The nanobody (VHH) described here covers a largely helical patch, bordered by loops, on the bacterial CRISPR system Cms protein Csm2. All structures and binding effects come from computation rather than experiment. Residues are numbered sequentially along each chain, not by an antibody scheme, and every replacement is in the binder.

Target sequence: MTVFNLWKDREKGLIDPLLFSETAEKFAREIGGEGKKGRNLNKGTQLRRFFDEIVRLQSQAKNDAEKWSNLLPYIHMLVSKAAYAEGRKLVSSSFVDLIKSGINQIETPRDLNVFTNFFESFMGFYKLYGPN

Starting binder, the first lead: QVQLQESGGGLVQPGGSLRLSCAASGSISNIHKMGWYRQTPGNQRELVATISSFGVITYADSLKGRFTISRENAENTVYLQMNSLKPEDTAIYYCKYVRYLSGPGAERYWGQGTQVTVSS

Predicted starting complex, target first:
């Protein structure tokens, strides 16, 4: 299971300095490479659906901060959606692991913001390394 | 307020196994995350494993394959099964409980710790 950290030091508010660069690129290379070997696996359009949903949830968190805990189950629903897509061979286990690792670190809206930015960076690199 | 009671630590030979447990009581929430951290003298607490109320499990990369976190579904108790223990695993093991708030934020609670010693 691949694991990454959003924070270098959460208490000091220090984001992992490589998160949006080396870490995002590493996952894009790994997941993109798997997609190039499979049929209909890890297509950029499929992964973008997950990114779009994360952005939508981030927007909801900003608009209704007092209901944050009500949003958490829907944030975690992305894990089951990723597992469902894996069962249909639309995404790889590496992508499911990325989703699990990121979602499990989301305790507050600030964590969601950092993960959204990471996912955005990942999608940027995915244009280079993902299948057509 | 959440109270955490760790147990299961002790002295064990290299290659041995231990099972830690952490029971949570008090103001327990339906949406939470529990986990194990460990600390050696002069160092910060480091992550060992977490499990959320949503069933999502994570492990520190250096420990995967030897340690397993689990939860009793009807209880607020988590377990850490530690196999193939090495002298490097000697530490105080702390349970952590993260209670998610209605508004933005989270409450974080720590147990008092349980000592694990792996020595020949």
């Amino acid at each position: 299971m691949t694991v990454f950290n959003l924070w270098k030091d959460r208490e000091k508010g220090l984001i992992d300095p490589l998160l949006f660069s080396e870490t995002a690129e590493k996952f894009a290379r790994e997941i993109g490479g798997e997609g190039k070997k499979g049929r209909n696996l890890n297509k950029g359009t499929q992964l973008r659906r997950f990114f779009d949903e994360i952005v939508r949830l981030q927007s909801q968190a900003k608009n209704d901060a007092e209901k944050w805990s009500n949003l958490l189950p829907y944030i975690h629903m992305l894990v089951s959606k990723a597992a469902y897509a894996e069962g249909r061979k639309l995404v790889s286990s590496s992508f499911v692991d990325l989703i699990k690792s990121g979602i499990n670190q989301i305790e507050t809206p600030r964590d969601l913001n950092v993960f959204t930015n990471f996912f955005e960076s990942f999608m940027g690199f995915y244009k280079l390394y993902g299948p057509n | 307020q959440v109270q955490l009671q760790e147990s299961g630590g002790g002295l064990v030979q290299p290659g041995g196994s231990l099972r830690l447990s952490c029971a949570a009581s008090g103001s327990i929430s339906n949406i939470h995350k529990m986990g194990w951290y460990r600390q050696t003298p002069g160092n910060q607490r480091e992550l060992v494993a977490t499990i959320s109320s949503f069933g999502v499990i994570t492990y520190a990369d250096s420990l995967k394959g030897r340690f397993t976190i689990s939860r009793e579904n009807a209880e607020n108790t988590v377990y850490l099964q530690m196999n193939s223990l090495k002298p490097e695993d000697t530490a105080i093991y702390y349970c952590k409980y993260v209670r998610y708030l209605s508004g933005p934020g989270a409450e974080r609670y720590w147990g008092q710790g349980t000592q694990v010693t792996v020595s020949s």

At the outset, the binder's CDR2 lies against target L72, P73, H76, K100 and N104. Its CDR3 runs along target A65, W68 and S69, and binder K33 and R108 form salt bridges with target E107.

The S53P variant's predicted affinity for the target increases greatly, and it becomes the current lead. In CDR2, the serine has no steady contact and the proline only grazes target H76. However, binder S52 now packs against H76 and hydrogen-bonds to it, while the binder V56 backbone bonds to target N104. Proline restricts the backbone, so it may hold the loop in a shape that suits its neighbors.

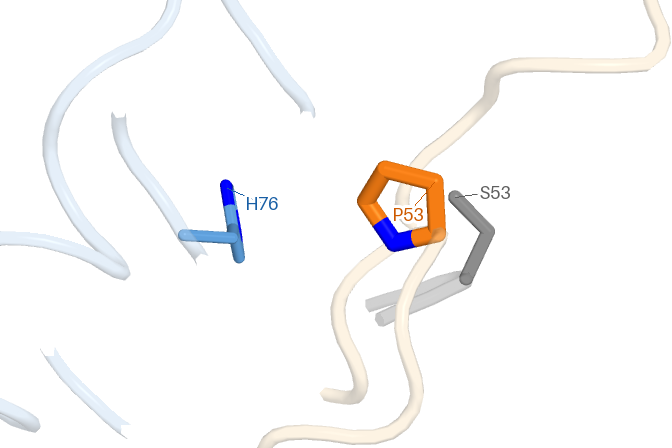
S53P beside target H76, with the old side chain gray, the new one orange and target residues blue. Only one of the repeated predictions is pictured each time, with dashes for its possible hydrogen bonds; only those that persist from model to model count as bonds in the text.

The CDR3 pair S102D and P104G is evaluated next, and the resulting binder is predicted to be tighter, so both are kept. The serine bonds to the backbone of target E66, W68 and S69. The aspartate keeps the W68 bond, hydrogen-bonds to S69 and packs against target K67, whose positive charge may suit it. Glycine gives up the proline's packing on target A65, E66 and P109. Neither replacement can be credited separately.

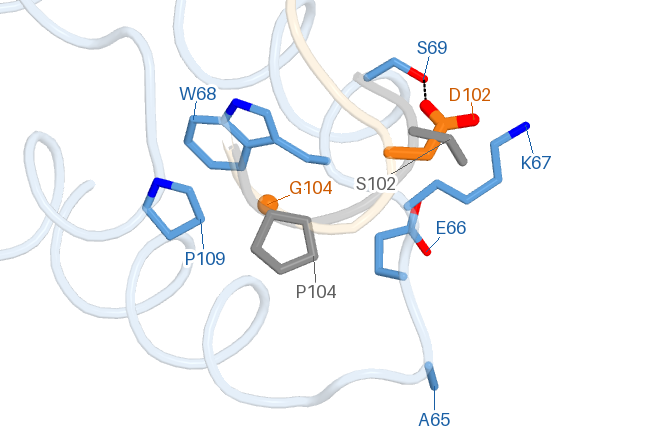
S102D and P104G with target A65 to S69 and P109.

For predicted binding, I57R with L101F is strongly detrimental, and the lead stands. Old and new side chains alike only brush the target, near its K100 in CDR2 and its W68 in CDR3. Yet binder V56 and T58 lose their hydrogen bonds to target N104, which suggests that CDR2 is displaced.

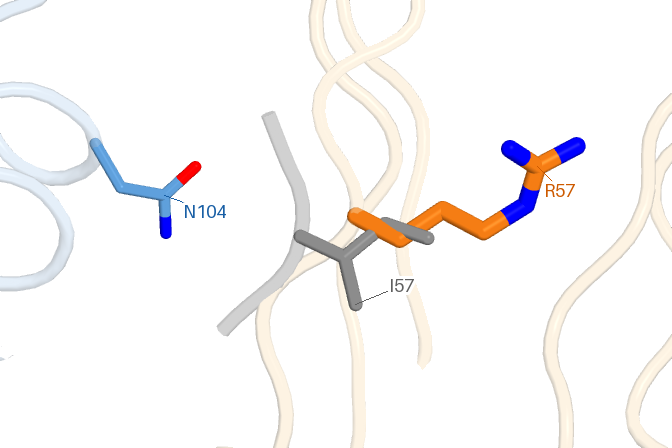
I57R with target N104.

The complex bearing T58V and G105R is likely tighter, and this variant takes the lead. In CDR2, valine trades the threonine's hydrogen bond to target N104 for broader packing across target K100, S101 and N104, and framework D61 gains a bond to the target T2 backbone. The CDR3 arginine makes only marginal contact, as the glycine did. The contacts point to valine, although it is not tested alone.

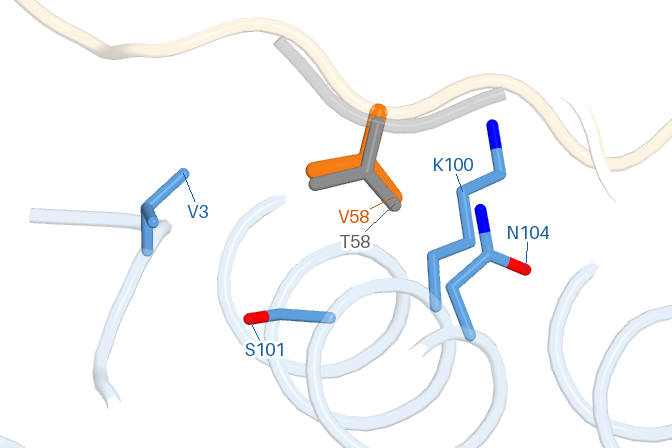
T58V with target V3, K100, S101 and N104.

The variant with F54Y and I57P is likely to bind about as well as the current lead and is not retained. Tyrosine keeps the phenylalanine's packing on target P73 and H76 but not on L72. Proline, like isoleucine, stays at the fringe of target K100 and N104.

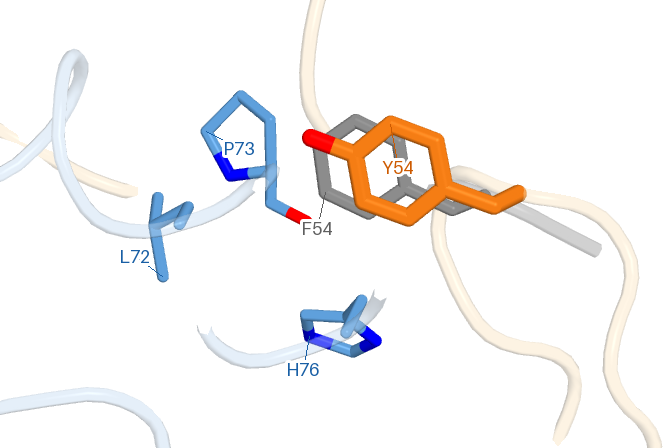
F54Y, from the double variant, with target L72, P73 and H76.

With F54Y alone, predicted affinity is maintained and the lead is unchanged. Either ring packs on target L72, P73 and H76, and the added hydroxyl finds no hydrogen-bond partner.

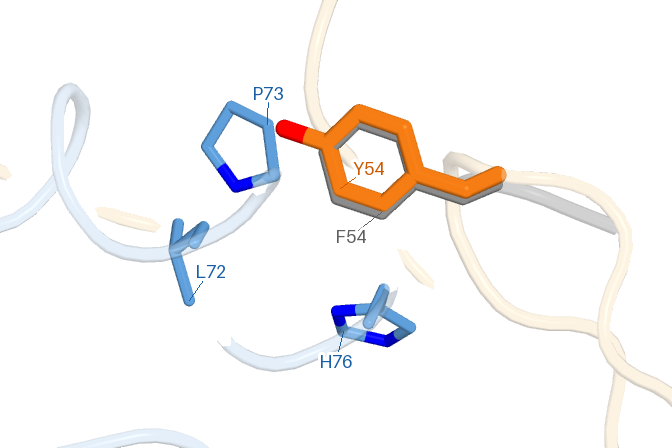
The single replacement F54Y with target L72, P73 and H76.

S52Y with R105F gives a far looser binder in the prediction and is discarded. In the lead, binder S52 lies lightly against target H76 and N104, and binder R105 skims target W68, E107 and T108. The variant cannot be placed reliably on the target, so the effect of either new ring is unclear.

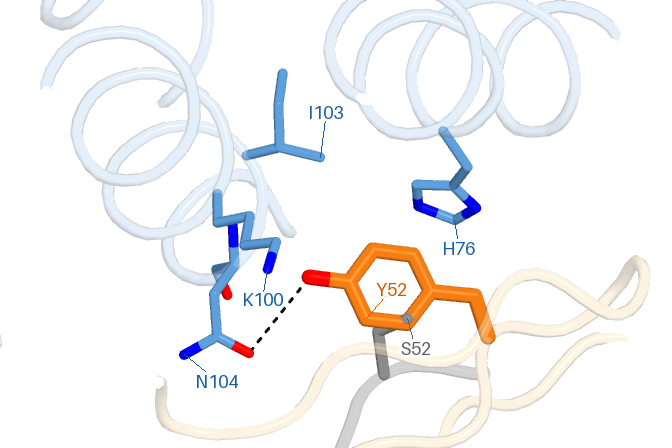
S52Y with target H76, K100, I103 and N104.

V58N is computed to be highly detrimental to binding and is not kept. Asparagine still meets target S101 and N104 but loses the valine's packing on K100. Binder V56 also comes off N104, and binder D61 loses its bond to target T2. A branched, nonpolar side chain probably suits the hydrocarbon stem of the lysine better than an amide does.

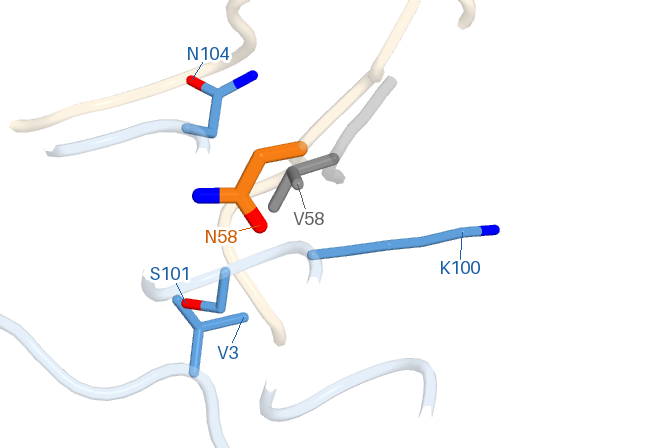
V58N with target V3, K100, S101 and N104.

With the reversions D102S and R105G, the complex is likely looser, so the lead stands. Serine makes a backbone bond to target W68 but lacks the aspartate's packing on E66 and K67 and its bonds to S69. Binder G103 also loses its backbone bond to target A65. Contacts at binder position 105 stay faint, making the aspartate the likelier loss.

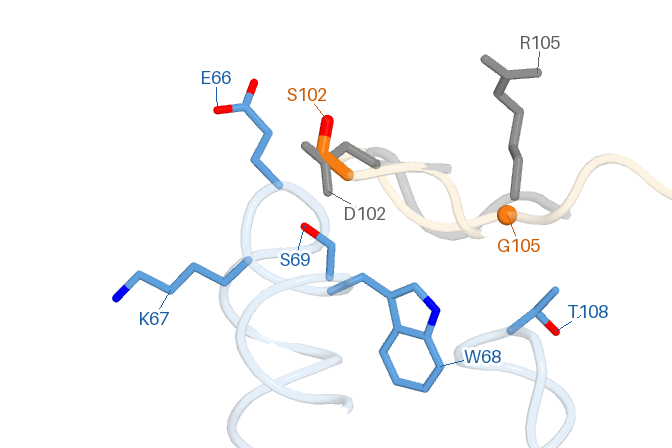
D102S and R105G with target E66 to S69 and T108.

The variant carrying S52T and D102Q is likely to bind about as avidly as the lead, which it does not replace. Threonine turns the serine's light touch into packing on target H76 and N104 and a hydrogen bond to H76. Glutamine drops the aspartate's bonds and merely grazes target E66. A gain in CDR2 may offset a loss in CDR3.

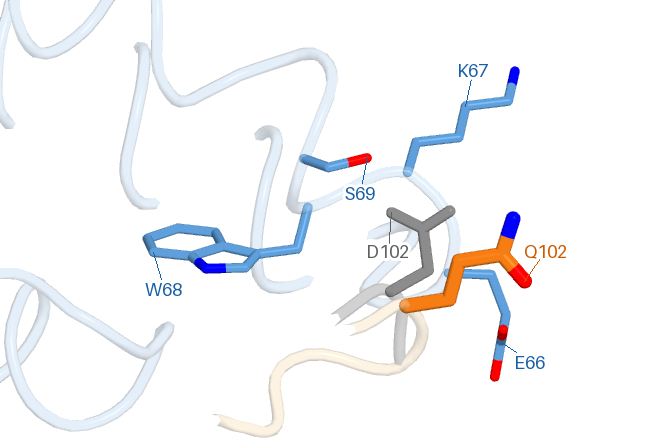
D102Q with target E66, K67, W68 and S69.

Predicted affinity increases with N30G and F54Y, and both are carried forward. CDR1 position 30 has no steady contact before or after, and tyrosine covers the same target residues as phenylalanine. Binder I31 now packs on target L72, and binder S52 and V56 engage H76, although binder K96 loses a salt bridge to target E107. Since F54Y alone is neutral, glycine may let CDR1 settle closer, by itself or together with the tyrosine.

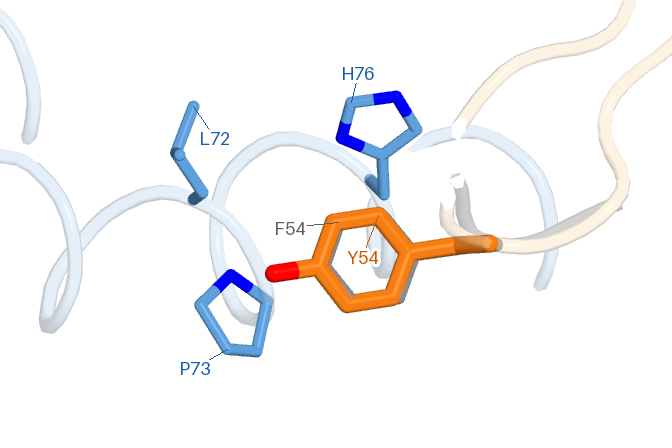
F54Y, from the variant with N30G, with target L72, P73 and H76.

Combining V56Y and D102L yields a binder predicted to be looser, and neither is kept. The CDR2 valine spans target H76, V79, K100 and N104, whereas tyrosine bonds to H76 but leaves the last two. Leucine cannot reproduce the aspartate's side-chain hydrogen bonding, and it only skims target E66 and S69. Either change could be responsible.

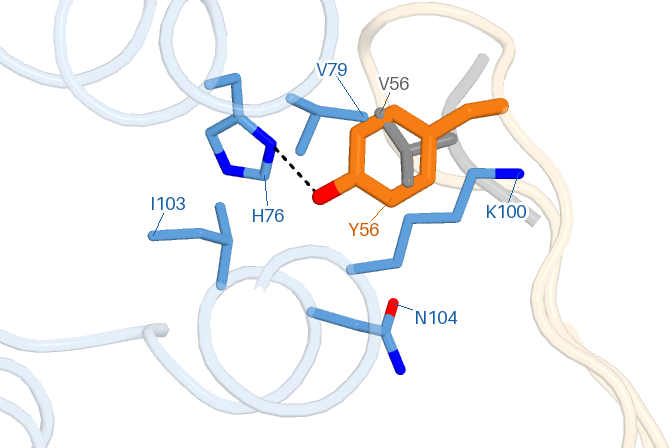
V56Y with target H76, V79, K100, I103 and N104.

In the modelled complex, Y54V with Y100F is very detrimental, and the lead is retained. Of the three target residues under the CDR2 ring, valine reaches only P73, and binder I31 also leaves target L72. In CDR3, phenylalanine packs on target L72 and E107 just as tyrosine does. The lost ring at position 54 is therefore the more plausible cause.

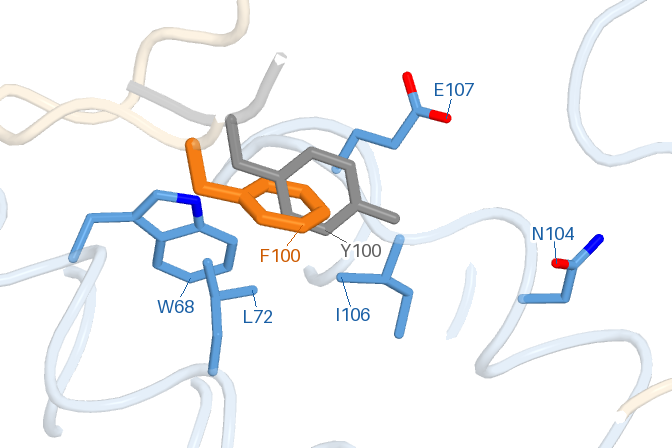
Y100F with target W68, L72, N104, I106 and E107.

The complex bearing Y59I and D102N is likely no different in strength, so the lead remains. At the end of CDR2, isoleucine and tyrosine both just reach target V3. Asparagine preserves the aspartate's packing on target E66 and K67 and its bonds to W68 and S69, suggesting that shape and hydrogen bonding matter more here than charge.

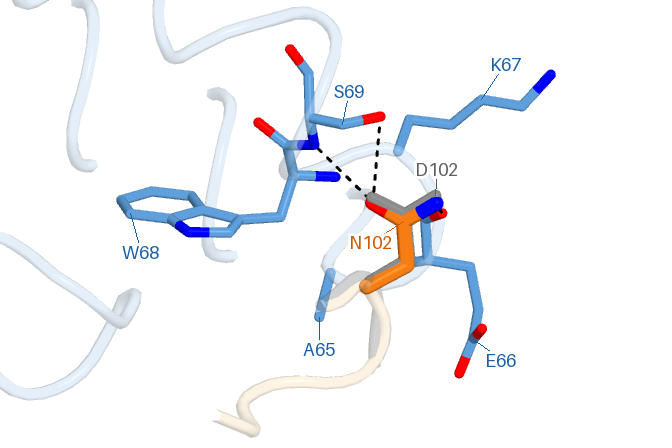
D102N with target A65 to S69.

The variant with S52Y and I57L is likely to bind much less avidly and is set aside. Tyrosine bonds to target N104 and packs on H76, but the serine's hydrogen bond to H76 is gone, and binder Y54 and V56 both come off that histidine. Leucine loses the isoleucine's faint contacts. The bulky ring appears to gain contacts at its neighbors' expense.

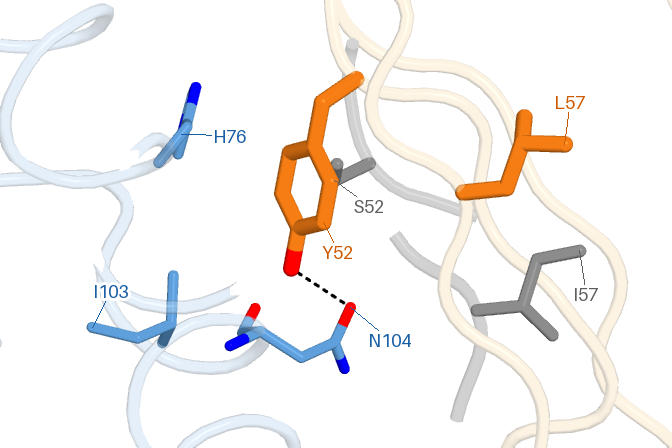
S52Y and I57L with target H76, I103 and N104.

With V58D and R108Y, predicted affinity decreases sharply, and the lead is unchanged. Aspartate bonds to target T2 but abandons the valine's packing on K100 and S101. In CDR3, tyrosine relieves a like-charge approach to target R10 and hydrogen-bonds to R10 and E107, but forfeits the arginine's salt bridge to E107. Both changes may contribute.

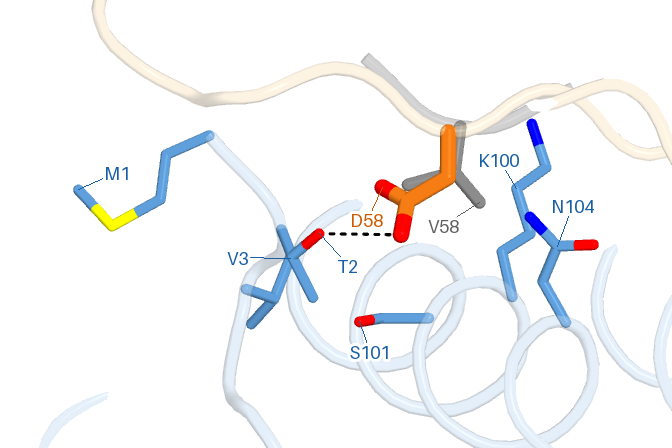
V58D with target M1, T2, V3, K100, S101 and N104.

T50H produces a binder predicted to be far looser and is not adopted. The CDR2 threonine hydrogen-bonds to target N104, which histidine scarcely reaches, and binder S52 loses its bond to target H76. The larger ring probably cannot match the geometry of the hydroxyl.

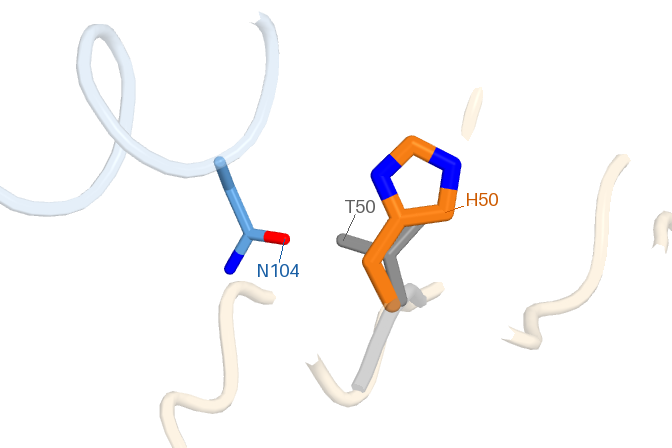
T50H with target N104.

P53N is severely detrimental to predicted binding, and the proline stays. Although proline only grazes target H76, the asparagine variant has no dependable bound arrangement. As with serine at this position, the result is consistent with proline shaping CDR2.

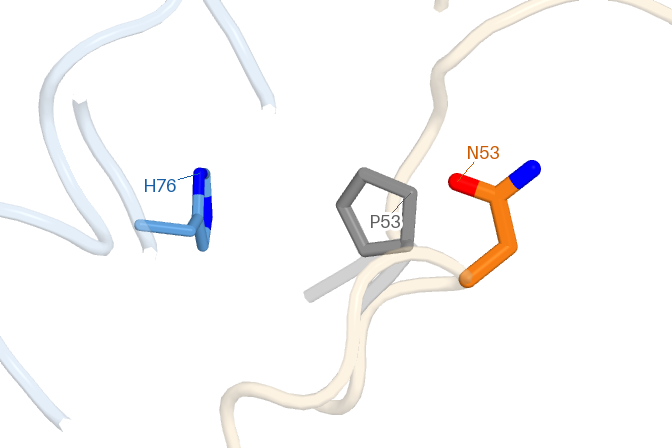
P53N beside target H76, with the variant laid onto the earlier design's pose.

The best design overall carries N30G, S53P, F54Y, T58V, S102D, P104G and G105R. It is predicted to bind far more tightly than the starting binder, and its interface is modelled with confidence.

Final sequence: QVQLQESGGGLVQPGGSLRLSCAASGSISGIHKMGWYRQTPGNQRELVATISPYGVIVYADSLKGRFTISRENAENTVYLQMNSLKPEDTAIYYCKYVRYLDGGRAERYWGQGTQVTVSS

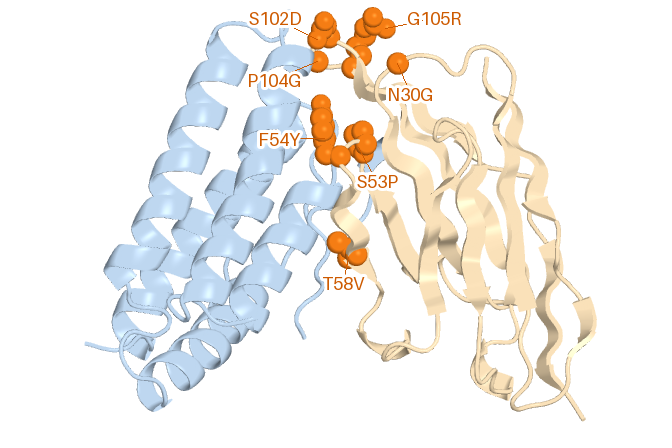
The final complex, with the target pale blue, the binder pale orange and side chains that differ from the start as orange spheres.

The predictions favor a binder whose CDR2 fits closely over target H76 and N104. This calls for proline at binder position 53, threonine at 50, serine or perhaps threonine at 52, and an aromatic ring at 54 over target L72, P73 and H76. Valines at binder 56 and 58 suit the surface around target K100. In CDR3, aspartate or asparagine at 102 suits the target stretch from E66 to S69, while binder K33 and R108 pair with target E107 throughout the successive leads' starting and final forms. Glycine at binder 30 appears helpful alongside Y54. The predictions disfavor histidine at binder 50, losing the proline at 53 and asparagine at 58. Less certainly, because they occur only in pairs, they disfavor tyrosine at 52 or 56, valine at 54 and aspartate at 58.